A binder for this site on an FkbM family methyltransferase from an Actinomycetes bacterium had to grip a surface with little exposed hydrocarbon. A proline in a glycine-rich loop and a leucine on a helix offered small nonpolar footholds, but around them lay carboxylates and arginines, which are costly to strip of water unless they gain a partner.

The target sequence: MHRLPPALAAAATPRILELLGDGPGRVLELGFAGIHARPLELAGWEVVVVEPDPVRVEQARQRGAQVVDRPEDRFDAVVAPAGAGLEGIEAARAIIVARDGSVHERR

The starting nanobody: QVQLQESGGGLVQAGGSLRLSCAASGSISSLFVATWYRQAPGKQREWVATMNMKGRTKYASSVEGRFTLSRDNAKNTVYLQMNSLKPEDTAVYYCNLLDIRGRYWGQGTQVTVSS

Predicted structure:
């Protein structure tokens, strides 16, 4: 899984919020090291972070994110990079951040 | 500085009710997200319920229909009304408030539900 540069990933947050809307609800952030957590939490979302890279897990925790290894819950949405495997993730909506930083909801 | 005080916990029989309060003092914004979590001994912290800045609420499935969030804006206080309590609701309950300036935690209040 290719990672976006941190600045490009962070620039996607406003578009994610535009598509997702306000909480309350539960969101899984996959593979962004918690970059979107605080903005989503301010919108009322309970954010759970999954980060496959162990080095980036620590970055997510330093940002104050709730990091888990294996999500067992059902989510209202997942926010993930393009090409991420979503097998085993139960989410009603999927918000995808492409490599160029563009954001779309997958149906 | 924002200080949070949870109160209202205690020992209650199964089927009973408790109302938890989370009172904020200091410079908290009138616009905040409120979340209750709980943690039983030996378990991970569990999300219970959230109220967004507009007052919309959502609950964990394990408590939906039994627990109700509300807030009193004049007192900067959030309440968790807990009805039809079960032994599995036994935990320390934590209030969390998030505003534009920061995230604030209380020290927790113990709820014990006996069978």

All the structures and effects on binding described here came from computation, and none was measured. Residues are numbered sequentially along each chain, without an antibody numbering scheme.

In the starting model, the nanobody's CDR2 lay along the glycine-rich loop. Its N52 hydrogen-bonded to the backbone of target G23, while T50, N52, R56 and K58 gathered around target P24. Binder K54 and K58 formed salt bridges with target D22 and D76, respectively. From the framework, Y37 hydrogen-bonded to target E46, and W47 lay against target R26 and E46. Binder V33 covered target L42 and G44, and L98 rested on the target helix at R38, E41 and L42. Binder R103 paired with target E41, close to the like charge of target R38.

The first round introduced R56->F and K58->N into CDR2, and predicted affinity decreased sharply. Both original side chains had leaned on target P24, with the lysine also reaching target D76. The variant could not be placed reliably, so its contacts were unknown. A short, neutral asparagine cannot form that salt bridge, a plausible cost, but the phenylalanine may also have contributed.

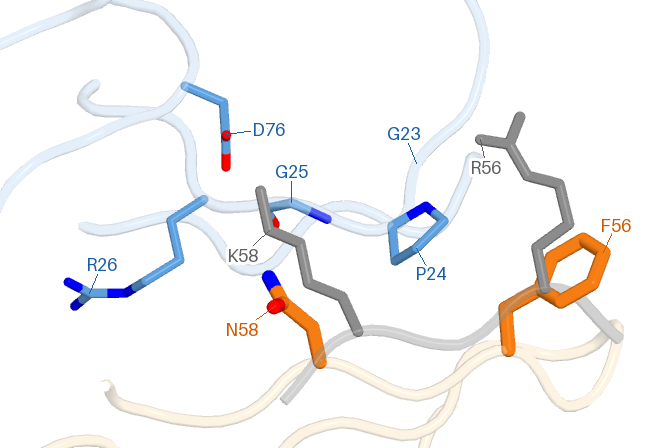
Binder R56->F and K58->N near target P24, G25 and D76, with old side chains in gray, new ones in orange and target residues in blue. Throughout, dashed lines are the polar contacts of just the one model drawn; the text counts only contacts that most of the models share.

Round two tried N52->V with M53->F, and the modelled interaction became much weaker. Valine lacks the amide with which N52 had bonded to the backbone of target G23, and phenylalanine put a rigid ring where M53 had only grazed target L42. No dependable binding arrangement emerged to show which mattered more.

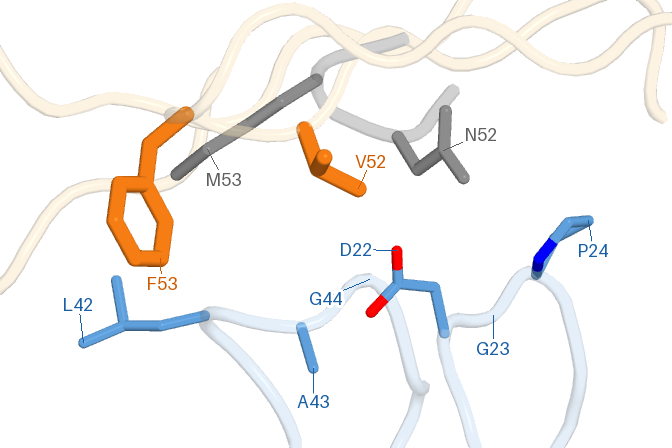
Binder N52->V and M53->F beside target G23, P24 and L42.

With V33->W and T57->M in round three, predicted affinity was far lower than for the starting design. V33 had fitted against target L42 and G44, whereas T57 had hardly reached target P24. An indole might have been too large for the valine's space, though the paired mutations and an uncertain complex left that a guess.

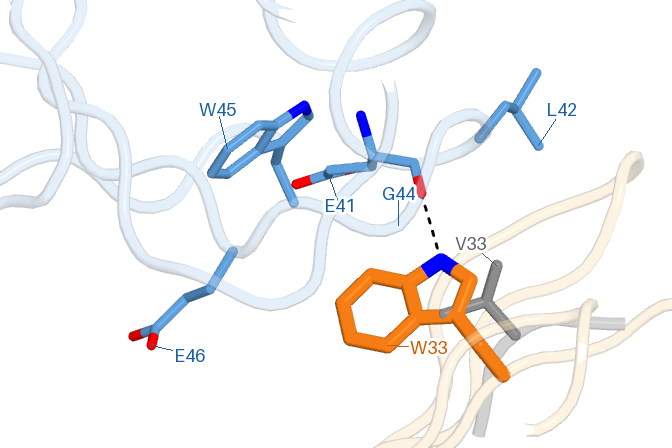
Binder V33->W with target L42, G44 and their neighbours.

Round four combined R56->I and K58->V, which greatly weakened the modelled interaction. Branched hydrocarbons can suit a proline such as target P24, but these had less reach than the residues they replaced and no charge to offer target D76. As in round one, removing both basic side chains left no convincing placement.

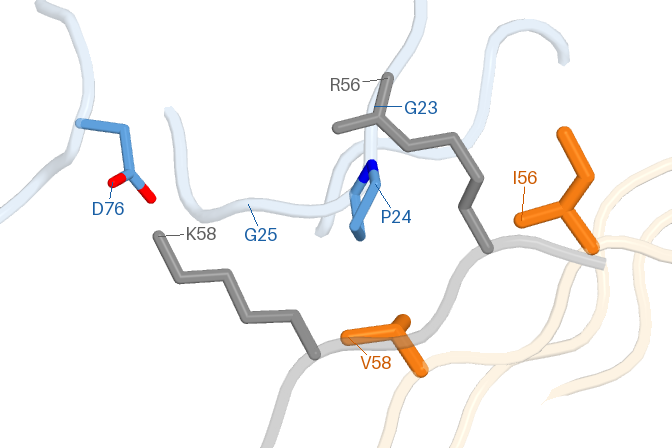
Binder R56->I and K58->V near target P24, G25 and D76.

In round five, I28->L and R103->N brought a large decrease in predicted affinity. Binder I28 had made no persistent contact, so the likelier cause was removal of the charge that paired R103 with target E41. Any relief of repulsion from target R38 seemed insufficient, although the new complex was too uncertain to inspect.

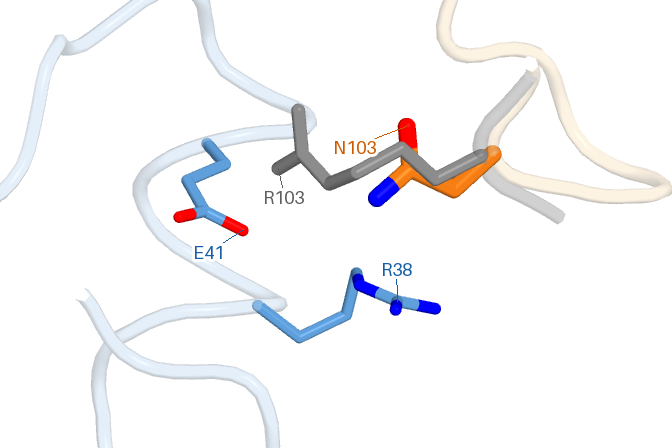
Binder R103->N near target R38 and E41, with the variant superimposed on the earlier design's pose.

Round six made L31->E in CDR1 and I100->K in CDR3, and predicted affinity increased. The contacts did not explain why: position 31 had no stable contact before or after, and position 100 merely brushed target L42 in both models. Each mutation exchanged hydrocarbon for a more easily hydrated charge, but neither was tested alone. Both were carried into the working design.

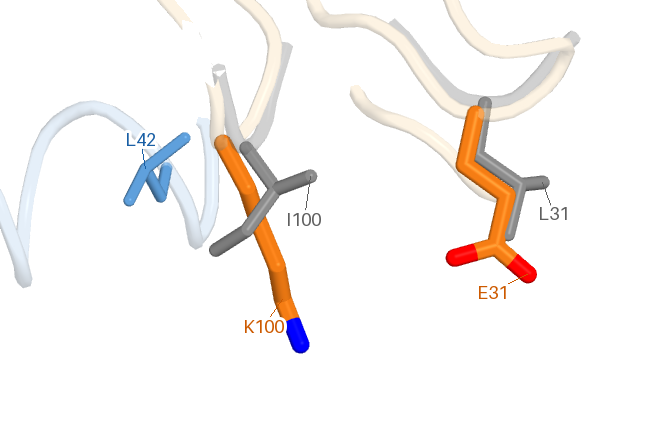
Binder L31->E and I100->K, shown with target L42.

T50->I, alone in round seven, made the modelled interaction stronger. The threonine had rested against target P24, while the isoleucine lay against target E46. Binder N52 lost its packing with target G23 and P24 but retained its hydrogen bond. Isoleucine preserves threonine's branching and replaces the hydroxyl with an ethyl group, which may have suited the aliphatic stem of the glutamate already held by binder Y37 and W47. The working design took up this mutation too.

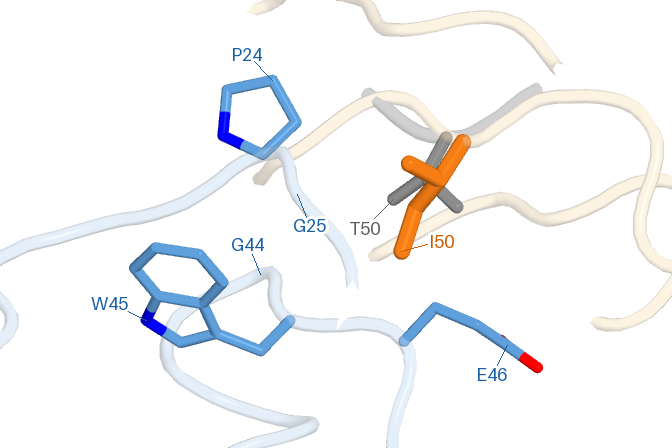
Binder T50->I among target P24, G44 and E46.

Round eight paired T35->S with L98->P, and predicted affinity fell far below that of the working design. L98 had spanned target R38, E41 and L42, but proline reached only E41. Serine also gave up the threonine's faint contact with target E46. Binder N52 regained its loop packing and added a hydrogen bond to the backbone of target D22, without making up the difference. Reduced coverage of the helix seemed the likeliest cost, perhaps compounded by proline's constraint on CDR3.

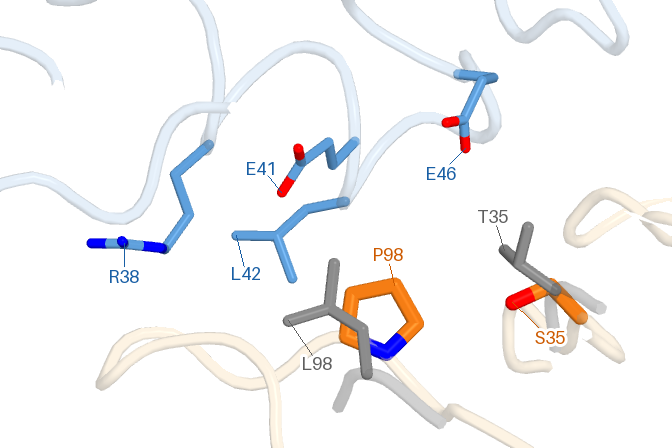
Binder T35->S and L98->P with target R38, E41, L42 and E46.

K58->H and R103->Y followed in round nine, giving a much weaker modelled interaction. The original residues had supplied salt bridges to target D76 and E41, respectively. Neither tyrosine nor a mostly neutral histidine would be expected to replace those charges, and the prediction did not settle on a trustworthy complex.

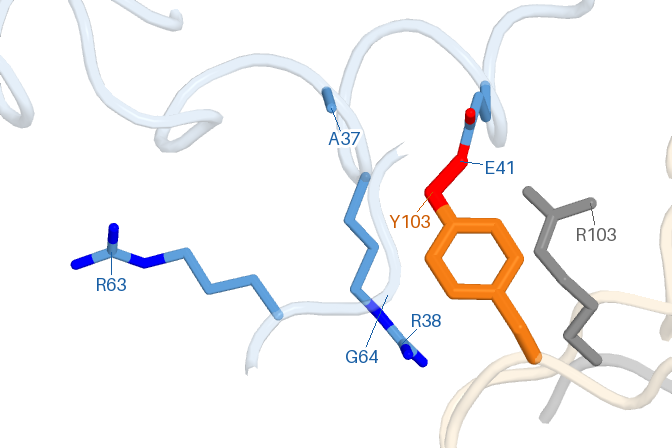
Binder R103->Y with target R38, E41 and R63.

Round ten tested R103->W by itself, and predicted affinity decreased steeply. Here the loss could be assigned to position 103, although the variant had no reliable orientation on the target. Tryptophan can stack against an arginine such as target R38, but it cannot form an ion pair with target E41. Together with the asparagine and tyrosine variants, this suggested a need for positive charge.

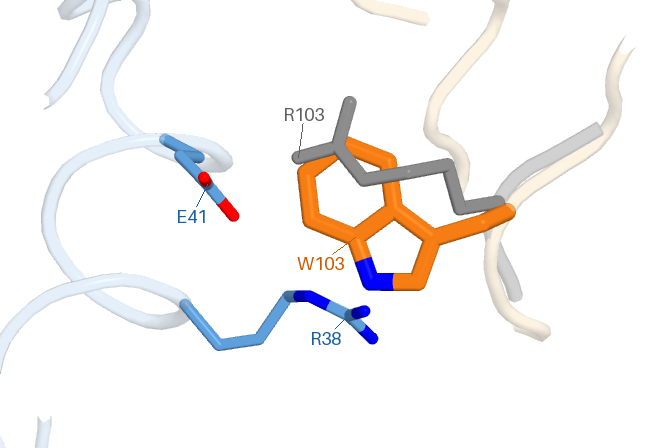
Binder R103->W beside target R38 and E41, with the variant overlaid on the earlier design's pose.

The mutation in round eleven was I50->H, and the modelled interaction got far weaker. Histidine met target P24 and G44 instead of E46, and the nanobody shifted. Binder V33 came away from target L42 and G44, and Y37 lost its hydrogen bond to target E46. In exchange, binder Q44 touched target D73, binder R45 formed a salt bridge with target E46, and binder W47 reached target P24. The polar ring apparently fitted the original arrangement poorly, and the new contacts did not compensate.

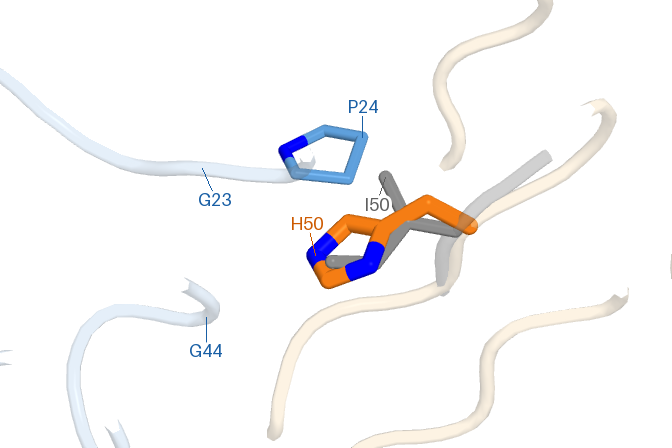
Binder I50->H near target G23, P24 and G44, with the old binder superimposed on the new pose.

Predicted affinity was also lower after I50->M in round twelve, though less severely. Where isoleucine had contacted target E46, methionine spread across target P24, G44, W45 and E46. Binder V33, however, again lost target L42 and G44. The longer side chain seemed to gain its contacts at a neighbour's expense, so touching more of the target did not mean fitting it better.

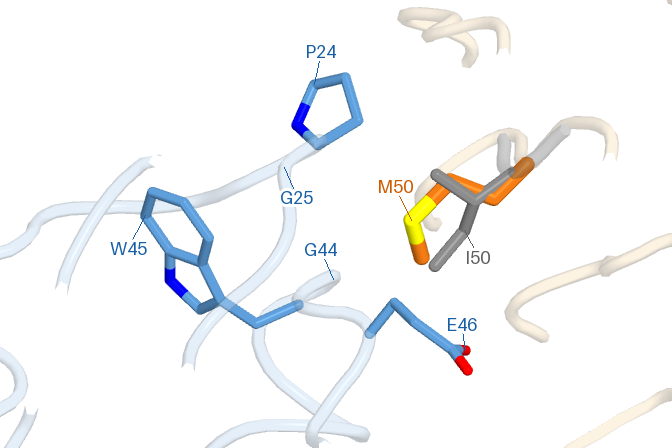
Binder I50->M with target P24, G44, W45 and E46.

Round thirteen brought I50->V together with D99->G, and predicted affinity dropped a long way. Valine might have fallen short of target E46, while glycine might have loosened CDR3 beside binder L98, even though D99 had scarcely contacted target L42. With no credible complex and neither mutation tried alone, these explanations could not be separated.

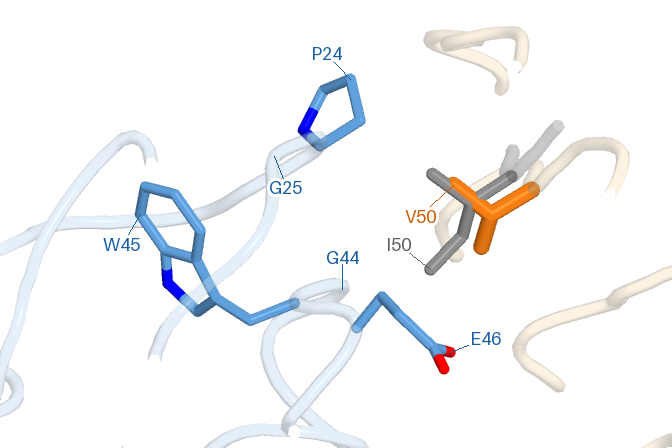
Binder I50->V near target P24, G44 and E46.

In round fourteen, I50->M with D99->L made the modelled interaction much weaker. Methionine made the same broad contacts as before, binder V33 lost target G44, and binder K58 gained target G25. Because methionine alone had cost less, the leucine appeared to add a penalty. Both aspartate and leucine only skimmed target L42, so direct contact did not explain it; D99 may have helped shape its own loop.

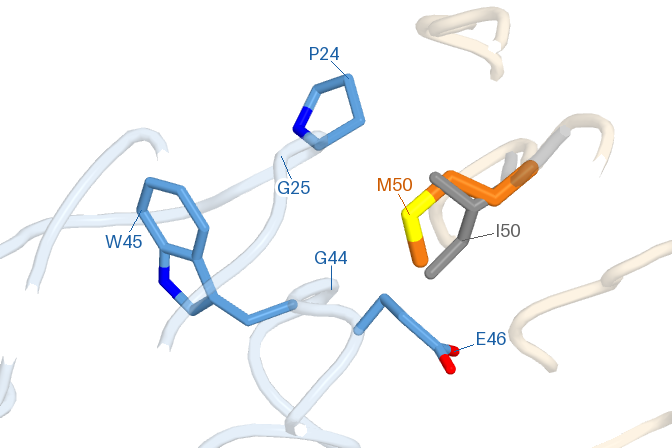
Binder I50->M among target P24, G25, G44, W45 and E46.

Round fifteen introduced S30->P into CDR1, leaving predicted affinity essentially unchanged. Neither residue made lasting contact with the target, and the loop apparently tolerated proline's restricted backbone here. The working design kept its serine.

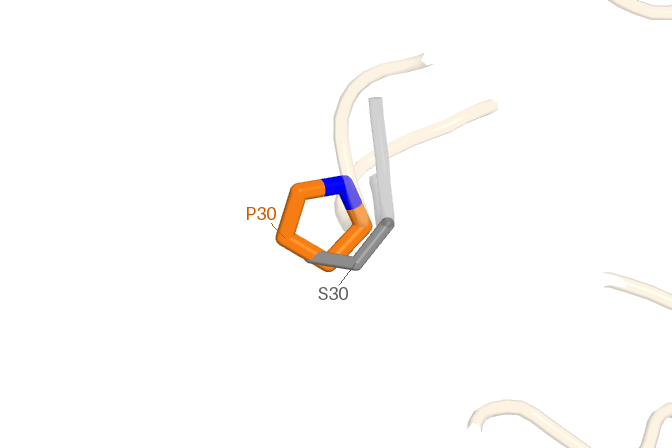
Binder S30->P, with no target residue close enough to be drawn.

K58->Q and K100->N, in round sixteen, gave a far lower predicted affinity. K58 had lain against target P24 and paired with target D76, whereas K100 had been only marginally in touch with target L42. The variant could not be positioned with confidence. Glutamine retains much of lysine's reach without its charge, again pointing to the salt bridge, although the second mutation removed a positive charge as well.

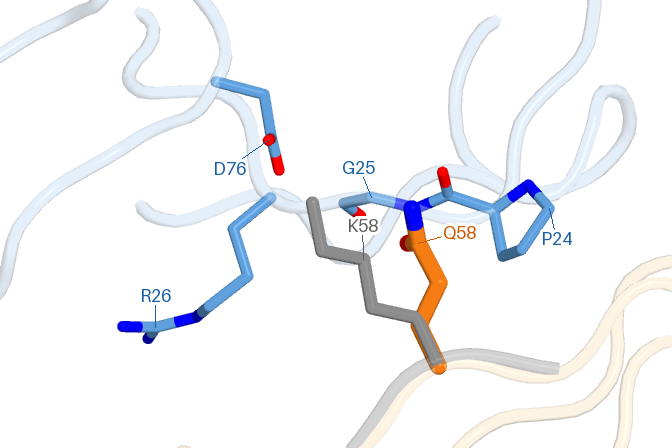
Binder K58->Q near target P24 and D76, with the variant laid over the earlier design's pose.

The best design was therefore the one from round seven, carrying L31->E, T50->I and I100->K. Its predicted affinity was far higher than that of the starting nanobody, and its interface was modelled with moderate confidence.

Its sequence: QVQLQESGGGLVQAGGSLRLSCAASGSISSEFVATWYRQAPGKQREWVAIMNMKGRTKYASSVEGRFTLSRDNAKNTVYLQMNSLKPEDTAVYYCNLLDKRGRYWGQGTQVTVSS

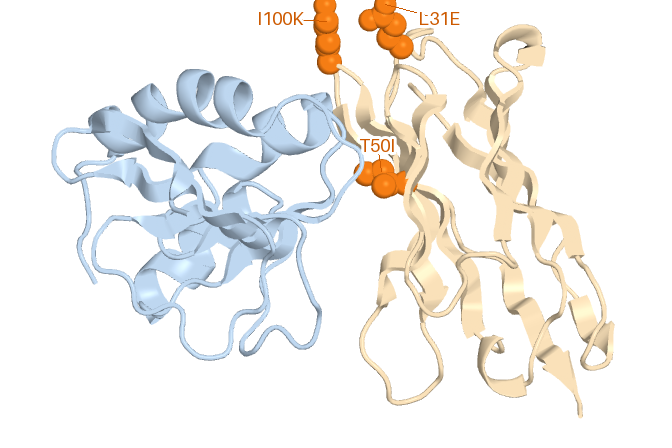
The whole final complex, with the target in pale blue, the binder in pale orange and side chains that differ from the start as orange spheres.

Overall, the predictions favored moderately sized hydrophobic side chains flanked by long, positively charged ones. At binder position 50, isoleucine against target E46 did better than threonine, methionine or histidine. V33 and L98 covered the region around target L42, and variants with tryptophan at 33 or proline at 98 fared poorly. Arginine was favored at 103 opposite target E41, and lysine at 58 opposite target D76, although the evidence for positions 33, 58 and 98 came only from paired mutations.

The preferred model also kept binder N52 bonded to the target backbone, R56 against target P24, and D99 in CDR3. Binder Y37, W47 and K54 supplied contacts that were never tested by mutation, while E31 and K100 helped as a pair for reasons the contacts did not reveal. The predictions argued against trading the salt bridges for neutral or aromatic side chains, and against adding bulk that pulled neighbouring residues off the target.